# A minibinder for a Reichenbachiella hemoglobin-like flavoprotein

A phenylalanine sits at the center of the chosen site on this hemoglobin-like flavoprotein from Reichenbachiella, presenting its ring to a helical minibinder of 92 residues. Every complex described here is a computed model, and every binding outcome is a prediction drawn from those models, not a measurement.

Target sequence: MKELTSREIQVLKKSWKDMAPRLHEMTACFYNNLYSIDRALVPSFSDQLAMYKQADKALYSIGFLIASLENLLIANAGIRKIFSEYGATHKKIKLSDSSKVIKAFILAAKSTLRDEWSNETSICWYRLFTILLELLNNRMTYTRPEHLRI

Starting binder sequence: MSKREKKEEAYEIFGALAPVILDFIVDHSDEIPERGYKILGRISQFAMDGNKKKVIKAIKEFIKELKKIKLSKKKEELLDELEKYLEEQEKK

Folding the sequences together gives this model.
Amino acid sequence: MKELTSREIQVLKKSWKDMAPRLHEMTACFYNNLYSIDRALVPSFSDQLAMYKQADKALYSIGFLIASLENLLIANAGIRKIFSEYGATHKKIKLSDSSKVIKAFILAAKSTLRDEWSNETSICWYRLFTILLELLNNRMTYTRPEHLRI
Amino acid sequence: MSKREKKEEAYEIFGALAPVILDFIVDHSDEIPERGYKILGRISQFAMDGNKKKVIKAIKEFIKELKKIKLSKKKEELLDELEKYLEEQEKK
């Protein structure tokens, strides 16, 4: 697994700054995209408020992820013991369903942000979510020799 | 302690716990109270501000929201370990 570069982090932070205020606008587009890709993944919402509450969860969660980008893998050693004791109980996230959700998200961001969204931006978001899924599914332990610790 | 050193401590604590917090979000997204989600924004902002004390306080508040969820014994023990870690960081 390769770490995100400084350039990729800057692209992600900039695009998130542009995207976050428009996340409710993106939500209908996202679910339309997801329906077109795999309708079985689209939840049944009781009303529009329920849909926007789900979008709010995404807002806070993705915002937290974006804020953690510089530190995501660096602090792994400080929490490695906790993860090793915890990781055996987590369910595996199905990669095929996740890639469909990621695609629907990226397409929605592209259609909403239009000229502010580049092919490079799409690649950066795809890499970010792929790295996150690998981290969560494998619970990979990064071990650095003590003399190389920062 | 210099401003740079305090900012580094806040980022260190944030980075140490961010993967665990993200893991709880993925596993329990439908169960986490709305207040818990709002606290995530505060944690992120305080970490970017370099405010160690506020980062610790906000993460402790988030753990309290997680404890409102019916969790496995392993996950309850994990939350207890996270609180212990945070208490140790407060003493530095």

That phenylalanine is target F64. At the start it is surrounded by F14, A18, I21 and L22 from the binder's first helix and by L40 and I43 from its second. The first helix continues toward the target loop holding H90, while the fourth lies against target I82 and Y86. Each step applies its swaps to the incumbent, the best binder so far.

## The H90 loop and the Y60 flank

Step 1 swaps V to M at position 26 and G to L at position 41, which makes the design a far poorer predicted binder than the incumbent. In the first helix, V26 touches target I93 and L136, whereas methionine keeps only L136. In the second, leucine rests against target Y60, which glycine only grazes. A compact, branched side chain may fit better beside I93, but either swap could account for the loss, and both are dropped.

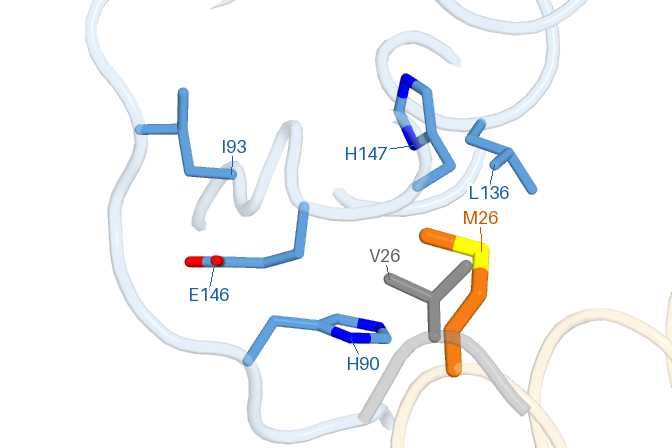
V to M at binder position 26, with the old side chain in gray, the new one in orange, and target residues including H90, I93 and L136 in blue. In every panel, a dashed line is a polar contact in that particular model; only those that persist from model to model count as bonds in the text.

Step 2 swaps G to Y at position 41 alone, and by the model's account this likely diminishes binding. Tyrosine, like leucine, turns a glancing approach to target Y60 into real contact. The added contact does not explain the decline, though bulk here may disturb how the second helix settles. Glycine stays.

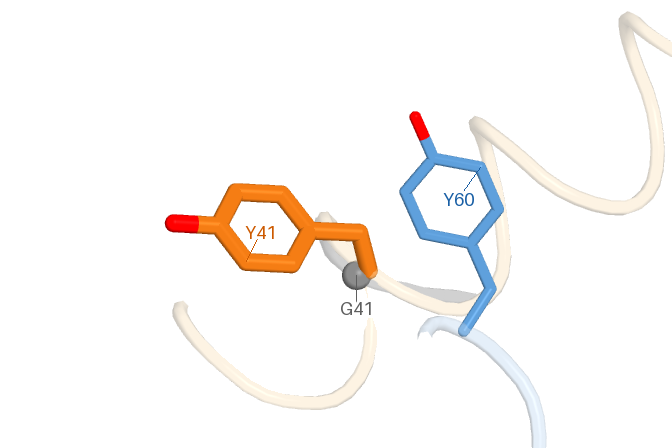
G to Y at binder position 41, beside target Y60.

In step 3, the binder carrying D to T at position 23 and Y to D at position 37 is predicted to underperform the incumbent by a wide margin. D23, in the first helix, hydrogen-bonds to target Y86 and H90, touches L136 and forms a salt bridge with R139. Threonine holds none of these. Y37, in the second helix, lies against target K57 and Y60, and its replacement forms a salt bridge with K57 and a hydrogen bond to Y60.

The binder also shifts, gaining contacts around target A67 while its L17 and V20 leave target I79 and F83. The new polar pairings apparently cannot offset what is lost, and neither swap is kept.

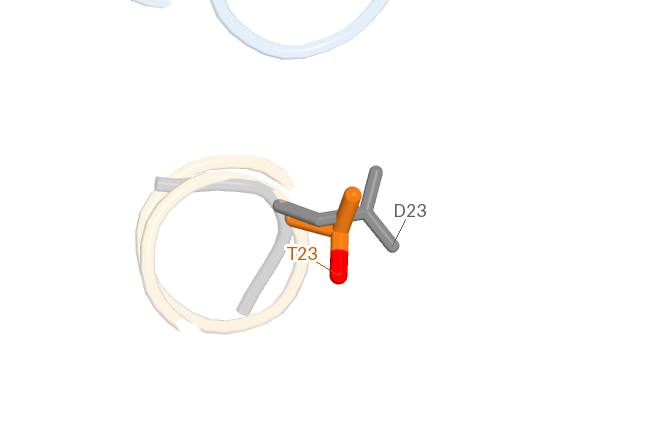
D to T at binder position 23, with the old binder laid onto the new pose.

## The N71 edge and the Y86 face

Step 4 swaps Y to I at position 11 and E to A at position 77, and the variant's predicted engagement with the target intensifies. Position 11, in the first helix, only brushes target N71 with either side chain. In the fourth helix, E77 has no lasting partner, but alanine settles against target Y86.

Elsewhere, binder A16 reaches target N76 and binder E81 reaches Y86, while Y86 loses its hydrogen bond to binder D23 and its contact with binder K75. A methyl group plausibly suits the aromatic ring better than a carboxylate, although the two swaps cannot be credited separately. Both enter the incumbent.

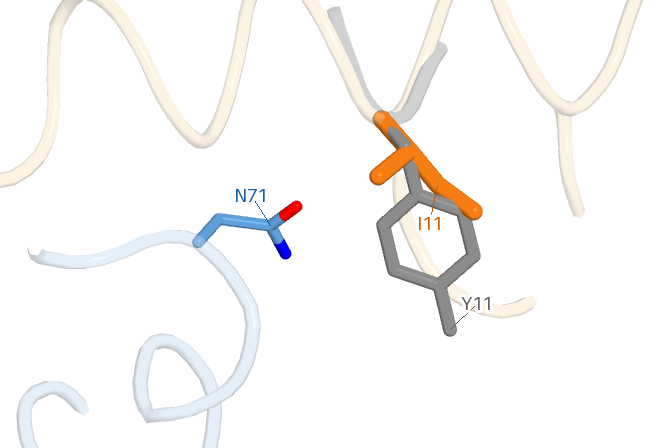
Y to I at binder position 11, near target N71.

Step 5 swaps L to F at position 78, giving a predicted binder about equivalent to the incumbent. The larger fourth-helix side chain keeps target Y86 and adds I82. Binder D23 regains its hydrogen bond to Y86, but binder A77 and E81 lose touch with that ring. The gains and losses may simply cancel, and leucine stays.

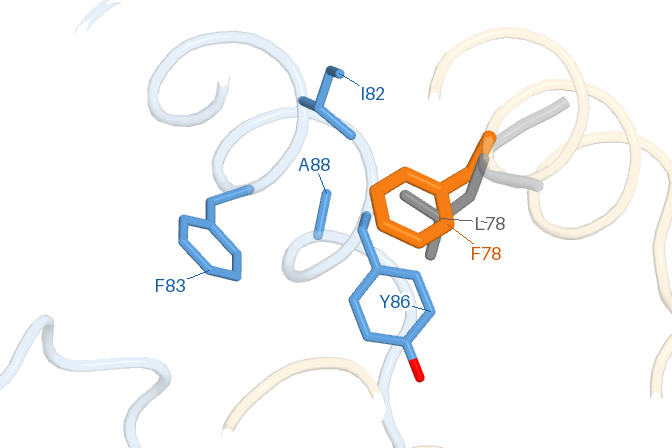
L to F at binder position 78, among target I82, F83, Y86 and A88.

## Along the helix bearing F64

Step 6 swaps Y to E at position 37, which the model suggests greatly diminishes binding. Tyrosine offers a broad surface to target K57 and Y60, and with glutamate the binder cannot be placed reliably. Both designs with an acid here fare badly despite the nearby lysine, so the ring probably matters more than an opposite charge.

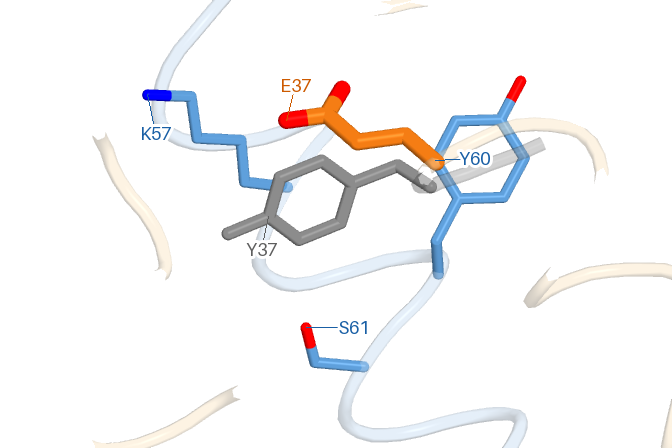
Y to E at binder position 37, with the variant laid onto the earlier design's pose near target K57, Y60 and S61.

In step 7, the binder carrying F to Y at position 14 is predicted to fall far short of the incumbent. F14 nestles against target F64, A67 and S68, while the tyrosine variant yields no trustworthy arrangement. The only addition is a hydroxyl, which may lack either room or a hydrogen-bonding partner.

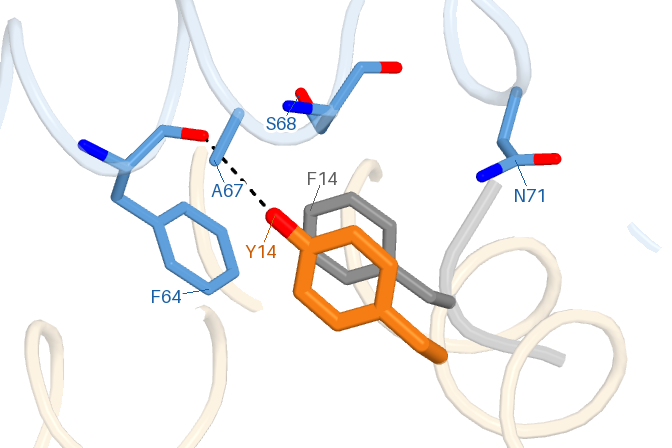
F to Y at binder position 14, with target F64, A67, S68 and N71.

Step 8 swaps A to V at position 18, and the variant's modelled engagement fades sharply. Valine keeps alanine's contact with target F64 and adds S68, but binder L22 loses target L65 and binder I43 loses F64. The extra methyl groups may act as a wedge, holding neighboring side chains away from the target.

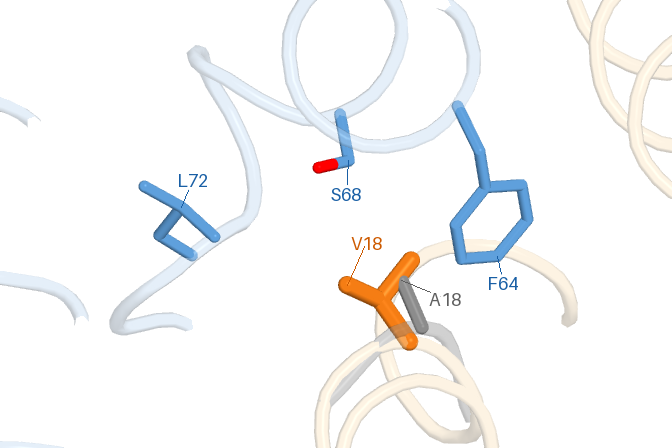
A to V at binder position 18, with target F64, S68 and L72.

Step 9 swaps I to E at position 25, making a much poorer predicted binder than the incumbent. This first-helix isoleucine only skims target S61, yet the glutamate variant has no dependable docking geometry. The target contacts do not explain this. One possibility is that I25 supports the binder's own hydrophobic core.

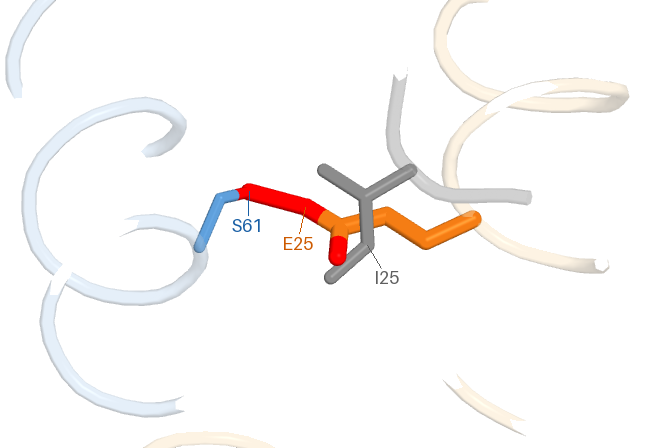
I to E at binder position 25, near target S61.

Step 10 swaps L to E at position 22, and according to the model, binding likely drops steeply. Leucine sits among target F64, L65 and L132, and with glutamate the binder's placement becomes uncertain. Burying a carboxylate in this nonpolar patch would probably strip away its water without supplying a partner. None of the swaps from steps 6 to 10 is retained.

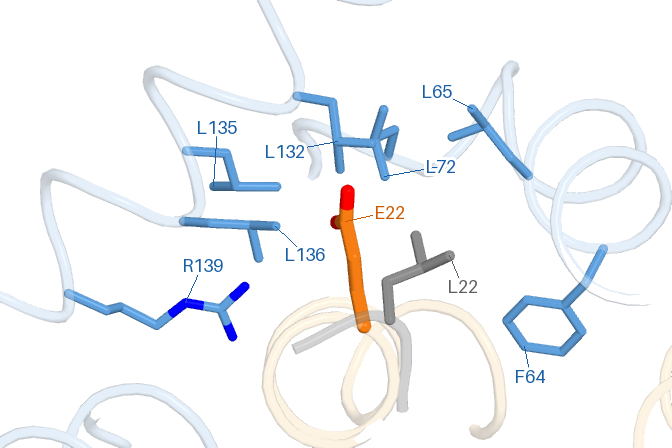
L to E at binder position 22, with the variant laid onto the earlier design's pose among target residues including F64, L65 and L132.

## Beside I79 and A67

In step 11, the binder carrying L to Y at position 17 is predicted to outperform the incumbent. Both side chains lean from the first helix onto target I79, so the new contacts arise elsewhere: binder K74 meets target Y86, and binder Y85 meets target G78 and I82. The larger ring may help seat the binder's C-terminal region against the target. Y17 is carried forward with I11 and A77.

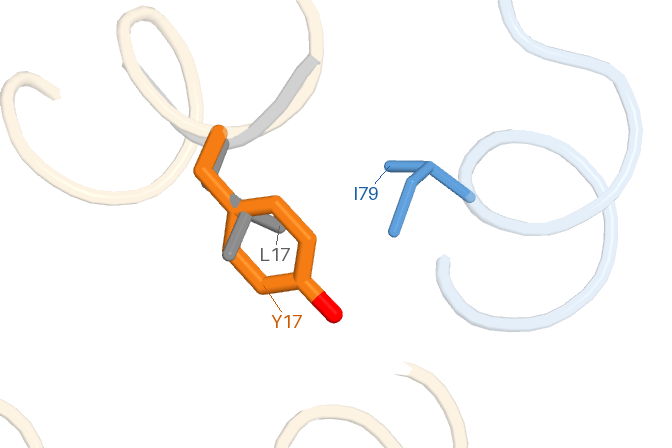
L to Y at binder position 17, beside target I79.

Step 12 swaps S to L at position 44, and the variant's expected engagement weakens greatly. This second-helix serine makes only marginal contact with target A67, and the leucine variant gives no convincing complex. The gap may be too narrow for leucine, since a light contact need not mean spare room. Serine stays.

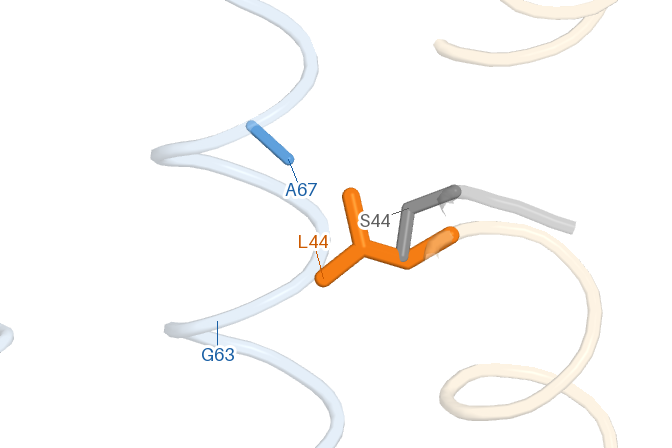
S to L at binder position 44, with target G63 and A67.

## From H90 to I82

Step 13 swaps K to A at position 75, leaving predicted binding roughly level with the incumbent. The fourth-helix lysine touches target H90, whereas alanine has no persistent target contact. That interaction appears to contribute little, but removing it brings no clear benefit, so lysine remains.

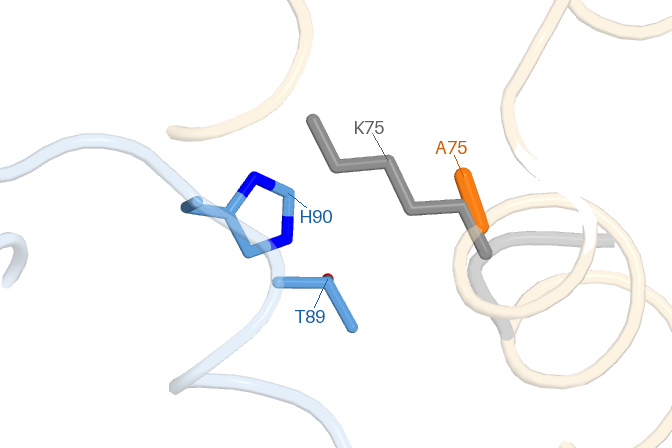
K to A at binder position 75, near target T89 and H90.

Step 14 swaps D to M at position 23, which in the model likely enhances binding. In the incumbent, aspartate hydrogen-bonds to target H90 and touches H90 and L136. Methionine gives up the hydrogen bond, keeps both neighbors and extends to target F83, while binder K74 loses target Y86.

A long, flexible, nonpolar side chain seems to suit this largely hydrophobic recess better than a charge. The threonine of step 3 may have been too short, though its companion swap clouds the comparison. M23 joins the incumbent.

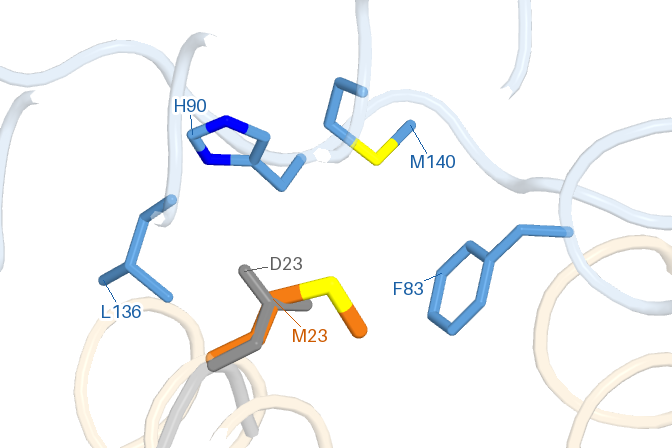
D to M at binder position 23, among target F83, H90, L136 and M140.

In step 15, the binder carrying E to V at position 81 and L to V at position 82 is predicted to underperform the incumbent. In the fourth helix, E81 spans target I82 and Y86, but valine keeps only I82. Binder L82 also touches target I82, and its replacement loses that contact. The pose moves, and binder L78 parts from target F83. Valine's short reach and modest helix propensity could both contribute. Neither swap is kept.

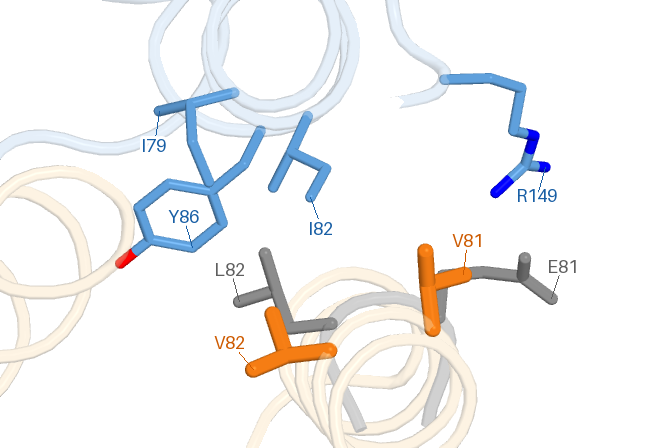
E to V at binder position 81 and L to V at position 82, with target I79, I82, Y86 and R149.

## The whole interface

The best design overall is the incumbent from step 14, predicted to bind far better than the start and modelled with a confident interface. It carries Y to I at position 11, L to Y at position 17, D to M at position 23 and E to A at position 77.

Final binder sequence: MSKREKKEEAIEIFGAYAPVILMFIVDHSDEIPERGYKILGRISQFAMDGNKKKVIKAIKEFIKELKKIKLSKKKEALLDELEKYLEEQEKK

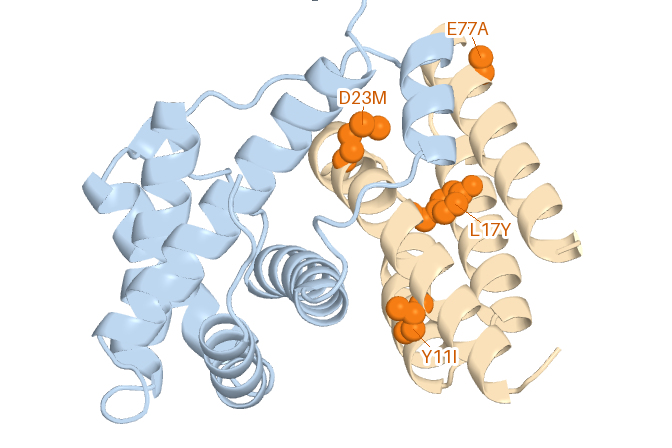
The whole final complex, with the target in pale blue, the binder in pale orange and the side chains that differ from the start as orange spheres.

The predictions favor a close, nonpolar enclosure of target F64, with phenylalanine at binder position 14, a small alanine at 18 and leucine at 22, accompanied by I21, L40 and I43. They favor tyrosine at 37 against target K57 and Y60, tyrosine at 17 over target I79, and methionine at 23 reaching target F83, H90 and L136. The best model also keeps binder V26 beside target I93, and covers the target's I82 and Y86 face with binder A77, L78, E81, L82 and Y85. Positions 75 and 78 show some tolerance.

The same predictions argue against acids at binder positions 22, 25 and 37, a hydroxyl on the ring at 14, added bulk at 18, 41 and 44, and shortening 81 and 82 together to valine. They favor judging each swap across the whole interface, because a new local contact can come at the expense of the surrounding fit.